# Side-chain swaps in a nanobody directed at LptC

A lone phenylalanine supplied the only aromatic ring of the target site, amid β-strands bearing aliphatic, polar and basic side chains, with acidic residues in an adjoining loop and helix. The target was LptC from Bacteroidota, the periplasmic protein of the lipopolysaccharide export ABC transporter, and the binder was a 118-residue nanobody.

Target sequence: MNRHFKNITQCYTRILLPGFVFLTVLGTAACKNDPKEIDRLVSKSNMQQDIAHDVTIIFSKNGKARARLFATEFVRNEIAKPPFTDIKKGMKMEFFDDSLHVESTLTAKYARYYEKQGNILIRDSIVVVNKKGEKLQTQELVYNQGIKKFYTEKFVRITTTTQVMFGDGLEANEDFTWYEIKHPKGIIQVDKAELPD

Starting nanobody: QVKLEESGGGLVQAGGSLRLSCAASGRTISTYIMGWFRQTPGKERELVAAISGSGRSTHYADSVKGRFTISRDNAKSTVYLQMNSLKPEDTAVYYCAAYDLGTFEDYWGPGTQVTVSS

Structure prediction before any mutation:
């Protein structure tokens, strides 16, 4: 029994994260017969499995750093099907150009990362800023590894120094060097006197 | 912190007019982009009209162009939506929204019901 408490996932997170040993306390004297009660207990156990704070992850392709993720809290759930990692206390992702300069930055309050599928669901206060200072804002953004794109069907707003553009839906490439509003709805011209500086 | 409160909603016959007002308090809104959105049950909120801080740039949804006019009075911290030639499909809850270009934050009012009867 003691030899089966070693998990393979512990090997990959120990170097970068404090080692967490979670004692799952599911000890109740009463047997649980209600399927809904069992589901609640499993959900509590899942939220305590792997928690890491102040995490930084480098995403590389062909030996080159392409992006860097910072999150205040990572909560990995390996029991769920499919497994996922929750980021509920904010995140920042920086996307690099070929010279490793920051091309774009994404911030949001919530994300769920499905590592095996390579898909990311991002929600709440999403802001993407490129190096031109253009800002993209929306409430939901999905990365799909199969098409290698970010997209949303929600309202989007793009703020530049001269205008605010808005529409419904957006598609973007992996580093936000290219994007397209699917259904443009309008543009408001912005005077310099209206800009904070 | 900005608080927004809409007024001027109600019941009106098709072809009639209403004027919505949005009063802002807590901060000056003279540099904010102001907008009116509407939502019917079971549908997503849609942008109806928007106006720049100076009032010199406006936008209207295609469905309301020529019938609705957005305006603002920065001295009174108030935004208006004049709605003319109302149609039953204009029936919705209308929301005032403010967009702070400095913080990129949105502020929303609680909404006012507009009902257009045939």
């Amino acid at each position: 029994m003691n030899r089966h408490f070693k998990n393979i996932t512990q090997c990959y997170t120990r170097i970068l994260l404090p080692g967490f040993v979670f004692l799952t306390v599911l000890g109740t004297a009463a047997c649980k017969n209600d399927p809904k009660e069992i589901d609640r207990l499993v959900s509590k156990s899942n939220m305590q499995q792997d928690i890491a704070h102040d995490v930084t992850i480098i995403f590389s392709k062909n030996g080159k750093a392409r992006a860097r993720l910072f999150a205040t809290e990572f909560v990995r759930n390996e029991i769920a099907k499919p497994p996922f990692t929750d980021i509920k206390k904010g995140m920042k992702m920086e996307f690099f150009d070929d010279s490793l300069h920051v091309e774009s930055t994404l911030t949001a309050k919530y994300a769920r990362y499905y590592e095996k599928q390579g898909n990311i669901l991002i929600r709440d206060s999403i802001v993407v800023v490129n190096k031109k200072g253009e800002k993209l804002q929306t409430q939901e953004l999905v990365y799909n590894q199969g098409i290698k794109k970010f997209y949303t069907e929600k309202f989007v707003r793009i703020t530049t120094t001269t205008q605010v553009m808005f529409g419904d839906g957006l598609e973007a490439n992996e580093d936000f060097t290219w994007y397209e509003i699917k259904h443009p709805k309008g543009i408001i011209q912005v005077d310099k006197a209206e800009l904070p500086d | 912190q900005v608080k927004l409160e809409e007024s001027g909603g109600g019941l009106v016959q098709a072809g009639g007019s209403l004027r919505l007002s949005c009063a802002a308090s807590g901060r000056t809104i003279s540099t904010y982009i102001m907008g009116w959105f509407r939502q019917t049950p079971g549908k997503e909120r849609e942008l109806v009209a928007a106006i720049s801080g100076s009032g010199r740039s406006t936008h209207y949804a295609d469905s309301v162009k020529g019938r609705f006019t957005i305006s603002r009075d920065n001295a009174k911290s108030t935004v208006y939506l004049q709605m003319n030639s109302l149609k039953p499909e204009d029936t919705a809850v209308y929301y005032c929204a403010a967009y702070d270009l400095g913080t990129f934050e949105d502020y929303w009012g609680p909404g006012t019901q507009v009902t257009v009867s045939s």

All structures were modelled, so every effect on binding is a prediction rather than a measurement. Residues are numbered sequentially along each chain, not by an antibody scheme. Each mutant was built on, and compared with, the best design so far, called the template.

## Asp106Asn

Asp106Asn was likely a setback. In the template, Asp106 of CDR3 formed a salt bridge with target Arg157, whereas the mutant could not be placed reliably on LptC. Asparagine has a similar size but no charge, suggesting that the charge mattered. Aspartate was retained.

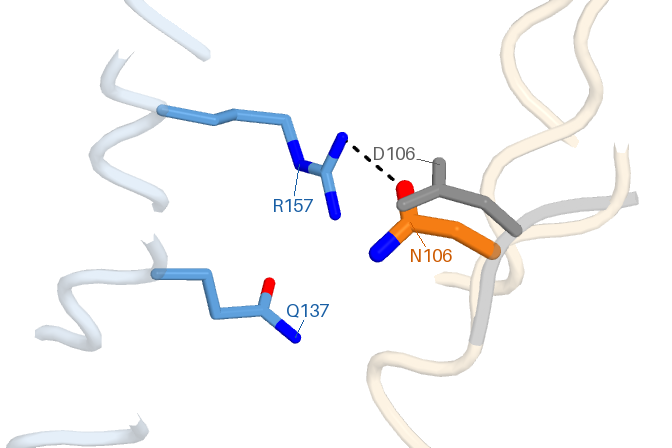
Asp106Asn, with the old side chain in gray, the new one in orange, and target Gln137 and Arg157 in blue. Only one of the repeated predictions is pictured each time, with dashes for its possible hydrogen bonds; the text counts only contacts that most of the models share.

## Ile33Leu/Tyr99His

According to the structural model, Ile33Leu/Tyr99His greatly decreased binding. Ile33 of CDR1 had rested against target Val164 and Ile188. Tyr99 of CDR3 had hydrogen-bonded to target Gln137 and Thr159 while lying against Gln137, Arg157 and Val164. No dependable complex emerged, and this mutant alone could not apportion the loss. Both swaps were dropped.

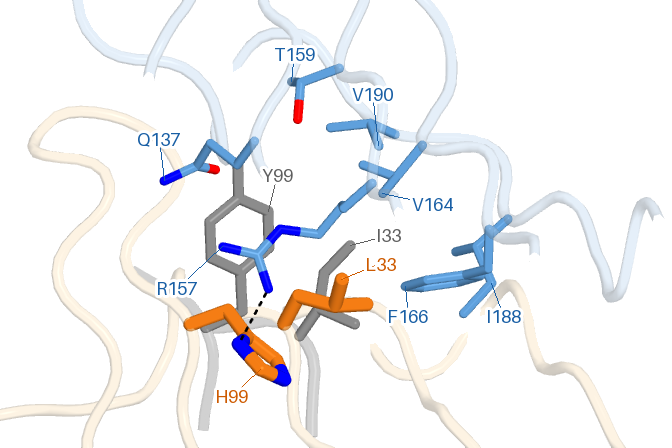
Ile33Leu/Tyr99His among target Gln137, Arg157, Thr159, Val164 and Ile188.

## Tyr99Gly

As far as predicted binding went, Tyr99Gly was highly detrimental. Glycine removed both the hydroxyl that could reach target Gln137 and Thr159 and the ring that covered Arg157 and Val164, and may also have loosened CDR3. The binding mode became uncertain, and tyrosine stayed.

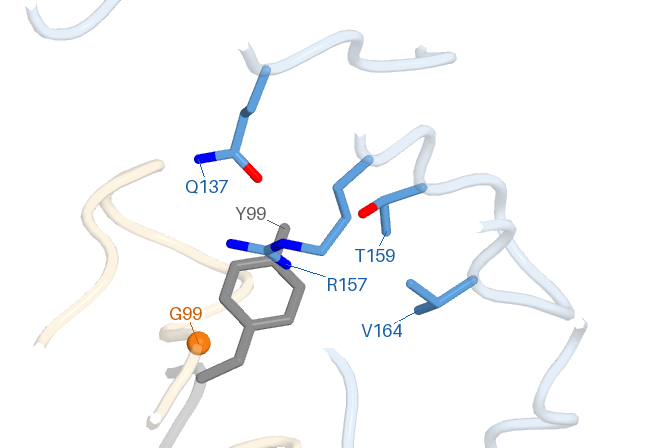
Tyr99Gly beside target Gln137, Arg157, Thr159 and Val164.

## Phe104Leu

With Phe104Leu in place, the target was predicted to be engaged better than by the template. Phe104 of CDR3 had leaned on target Lys135 and Thr159. Leucine instead met Lys135 and Gln137 and preserved the backbone hydrogen bond to Gln137, although binder Tyr99 ceased to pack against that glutamine. A smaller, pliable hydrophobic group may have fitted better among these long side chains. This mutant became the template.

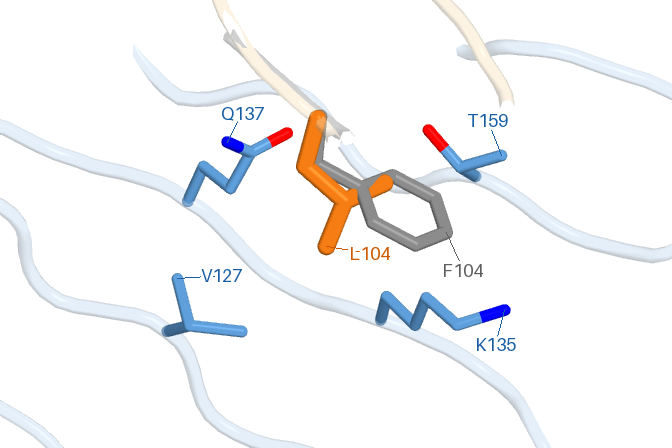
Phe104Leu beside target Val127, Lys135, Gln137 and Thr159.

## Ser57Tyr/Leu104Gln

Ser57Tyr/Leu104Gln was likely a major setback. Ser57 of CDR2 had nestled against target Gln189 and hydrogen-bonded to its backbone. Tyrosine may have been too long for that role, while glutamine made the packing surface facing target Lys135 polar. Either could explain why no convincing arrangement was found, and neither was kept.

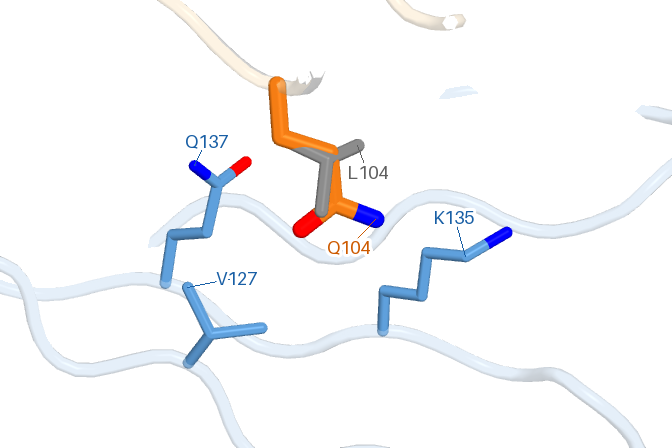
Leu104Gln, laid onto the template's pose, near target Val127, Lys135 and Gln137.

## Tyr99His

In the structural model, Tyr99His alone sharply decreased binding. Although aromatic, histidine is shorter than tyrosine and probably could not reach target Gln137 and Thr159 while covering Val164. The nanobody's placement was unresolved, showing that this swap was damaging even without Ile33Leu. It was rejected.

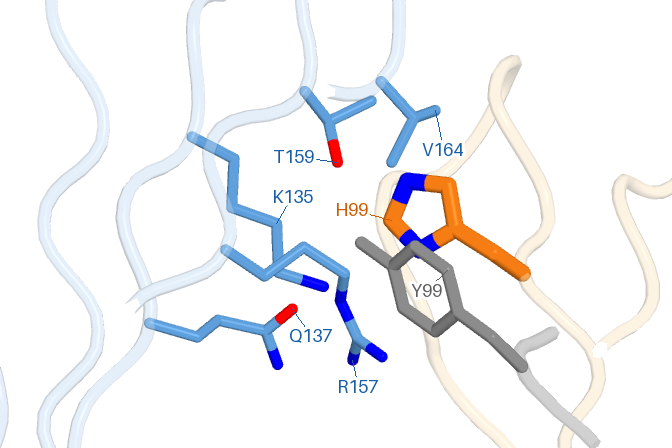
Tyr99His among target Lys135, Gln137, Arg157, Thr159 and Val164.

## Ser52Leu

For computed binding, Ser52Leu was strongly detrimental. Ser52 of CDR2 had only grazed target Ile188, Gln189 and Glu194, so lost contacts hardly explained the absence of a credible complex. A branched, nonpolar group may have crowded this partly polar space. The template stood.

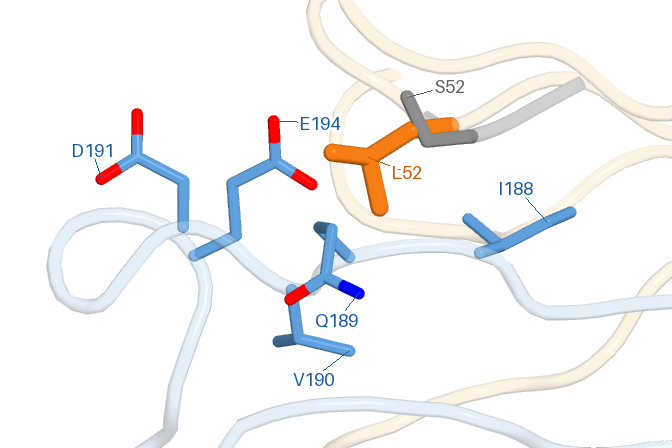
Ser52Leu near target Ile188, Gln189, Asp191 and Glu194.

## Arg56Lys/Leu104Ile

With Arg56Lys/Leu104Ile in place, modelled engagement was far poorer than with the template. Arg56 of CDR2 had formed a salt bridge with target Asp191, and binder Leu104 had lain against target Lys135 and Gln137. The swaps conserved charge and hydrophobicity but altered reach and branching. Without a trustworthy structure the cause remained unclear, and both were discarded.

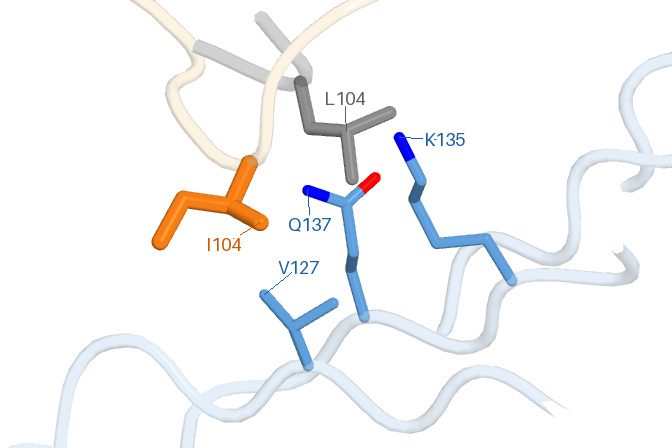
Leu104Ile beside target Val127, Lys135 and Gln137.

## Ile51Trp/Asp106Glu

Ile51Trp/Asp106Glu was probably a severe setback. Ile51 of CDR2 had merely brushed target Ile188, but tryptophan might have distorted the loop. Glutamate kept the charge facing target Arg157, though its extra length might have misaligned the salt bridge. No reliable complex distinguished these possibilities, and the template was unchanged.

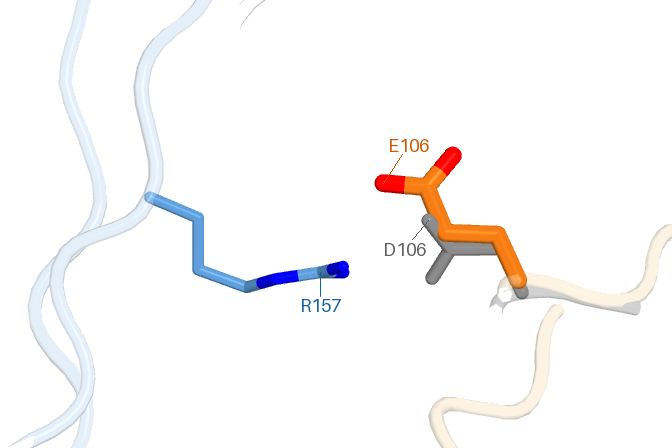
Asp106Glu, superposed on the template's pose, with target Arg157.

## Thr31Gly/Tyr99Ile

According to the model, Thr31Gly/Tyr99Ile greatly weakened binding. Glycine removed the CDR1 side chain that had touched target Glu194, and isoleucine offered no hydroxyl for target Gln137 and Thr159. The pair, whose effects could not be separated, gave no well-defined orientation and was set aside.

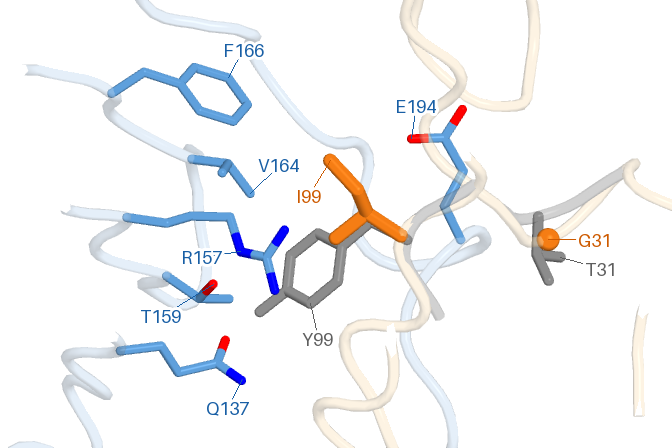
Thr31Gly/Tyr99Ile, laid onto the template's pose, with target Gln137, Arg157, Thr159, Val164 and Glu194.

## Tyr99Ser

As far as expected binding went, Tyr99Ser was very harmful. Serine retained a hydroxyl, but presumably held it too far from target Gln137 and Thr159, and had no ring to lay against Arg157 and Val164. Its contacts could not be established, and it was not adopted.

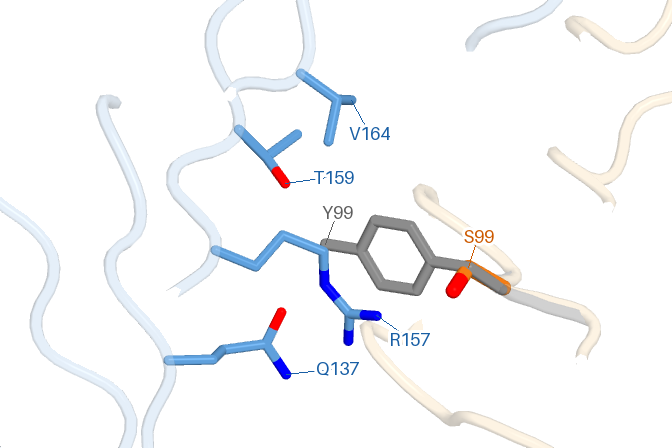
Tyr99Ser, overlaid on the template's pose, with target Gln137, Arg157, Thr159 and Val164.

## Ser54Gln/Leu104Gly

With Ser54Gln/Leu104Gly in place, the target was predicted to be held less well than by the template. In CDR2, Gln54 kept the backbone hydrogen bond to target Glu194 but traded serine's side-chain bond for packing. Binder Gly104 likewise kept its backbone bond to target Gln137 while losing the packing against Lys135 and Gln137. New packing between framework Glu44 and target Lys154 apparently did not compensate, and neither swap was retained.

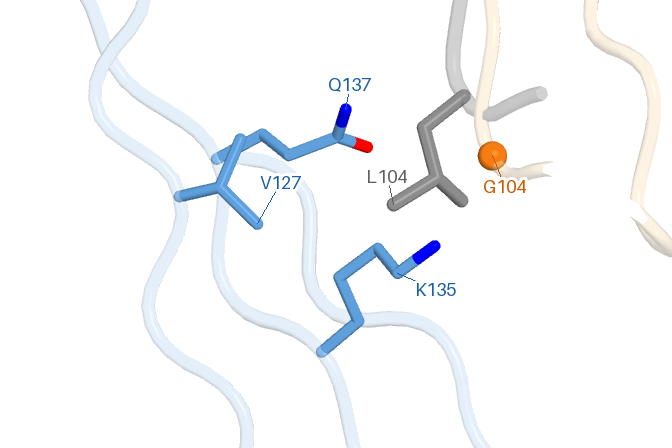
Leu104Gly beside target Val127, Lys135 and Gln137.

## Ser57Trp/Gly102Trp

Ser57Trp/Gly102Trp was likely a large step backward. Binder Ser57 had bonded to the backbone of target Gln189, while Gly102 of CDR3 had scarcely reached target Pro196. An indole ring could have overfilled either position. The mutant had no clear binding mode and was dropped.

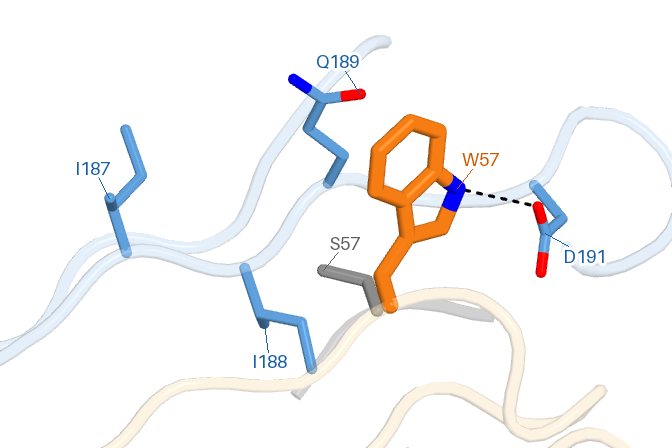
Ser57Trp near target Ile187, Ile188, Gln189 and Asp191.

## Thr28Ser/Ser52Asn

The structural model indicated that Thr28Ser/Ser52Asn increased binding. Position 28 of CDR1 made no persistent target contact before or after. Binder Asn52, however, replaced serine's glancing contacts with a hydrogen bond to the backbone of target Gln189, which the similarly sized leucine side chain could not have offered. That bond was the plausible explanation, although neither swap was tested alone. Both entered the template.

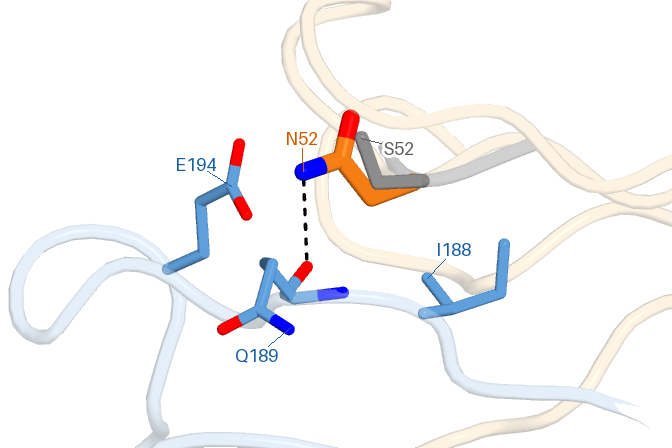
Ser52Asn beside target Ile188, Gln189 and Glu194.

## Tyr99Asn

In terms of predicted binding, Tyr99Asn was severely detrimental. An amide can form hydrogen bonds, but this one probably lacked the reach for target Gln137 and Thr159 and the surface to cover Arg157 and Val164. The complex was poorly defined, and tyrosine remained.

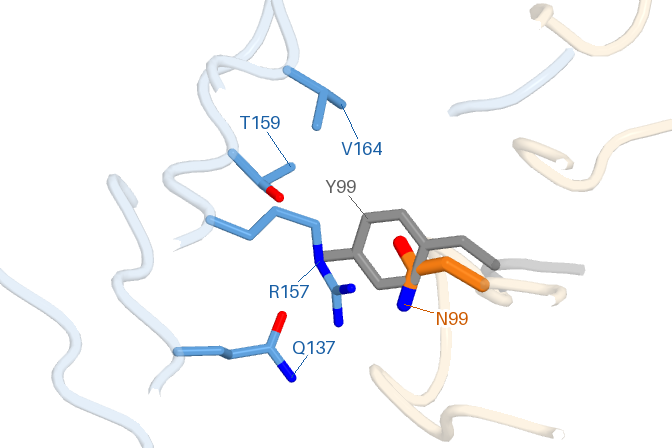
Tyr99Asn among target Gln137, Arg157, Thr159 and Val164.

## Ile51Leu/His59Trp

With Ile51Leu/His59Trp in CDR2, computed engagement was better than with the template. Leu51, like isoleucine, only skimmed target Ile188. In the template, His59 lay against target Phe166, Gly186 and Ile188 and hydrogen-bonded to the backbone of Lys185. Tryptophan preserved these interactions and added packing against Lys185. Elsewhere, binder Asn52 settled against target Glu194, while binder Arg56 lost its salt bridge to target Asp191. The broader ring may have covered the patch around the phenylalanine more fully, but its contribution was not isolated. Both swaps were kept.

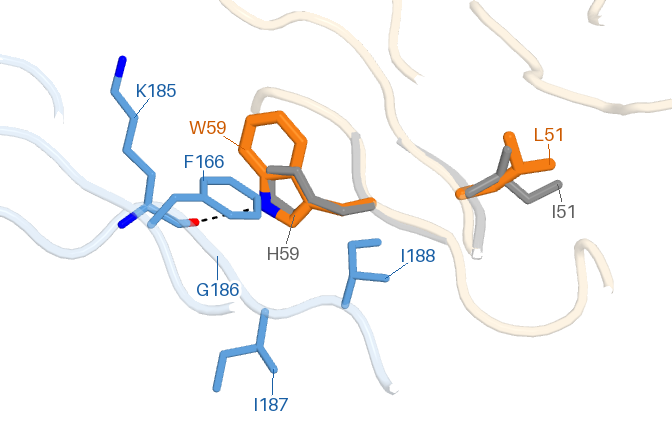
Ile51Leu/His59Trp with target Phe166, Lys185, Gly186, Ile187 and Ile188.

## Thr28Ser/Ile51Leu/Ser52Asn/His59Trp/Phe104Leu

The best design combined these five swaps. Its interface was modelled with confidence, and it was predicted to bind far better than the starting nanobody.

Final sequence: QVKLEESGGGLVQAGGSLRLSCAASGRSISTYIMGWFRQTPGKERELVAALNGSGRSTWYADSVKGRFTISRDNAKSTVYLQMNSLKPEDTAVYYCAAYDLGTLEDYWGPGTQVTVSS

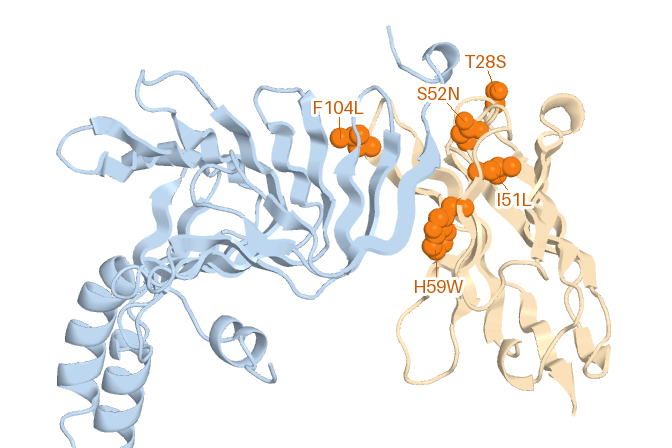
The final complex, with LptC in pale blue, the nanobody in pale orange, and side chains differing from the start as orange spheres.

In CDR3, the predictions favored a tyrosine at position 99, offering a hydroxyl to target Gln137 and Thr159 and a ring to Arg157 and Val164. They also favored aspartate at binder position 106, opposite target Arg157, and leucine at 104, against target Lys135. In CDR2, on the less direct evidence of paired swaps, they preferred compact polar residues at 52, 54 and 57, bonding to target Gln189, Asp191 and Glu194, and a broad aromatic hydrogen-bond donor at 59, over target Phe166 and Ile188.

The same predictions argued against shortening binder Tyr99, neutralizing Asp106 or putting a bulky nonpolar group at 52. More tentatively, they disfavored large rings at 57 and departures from leucine at 104.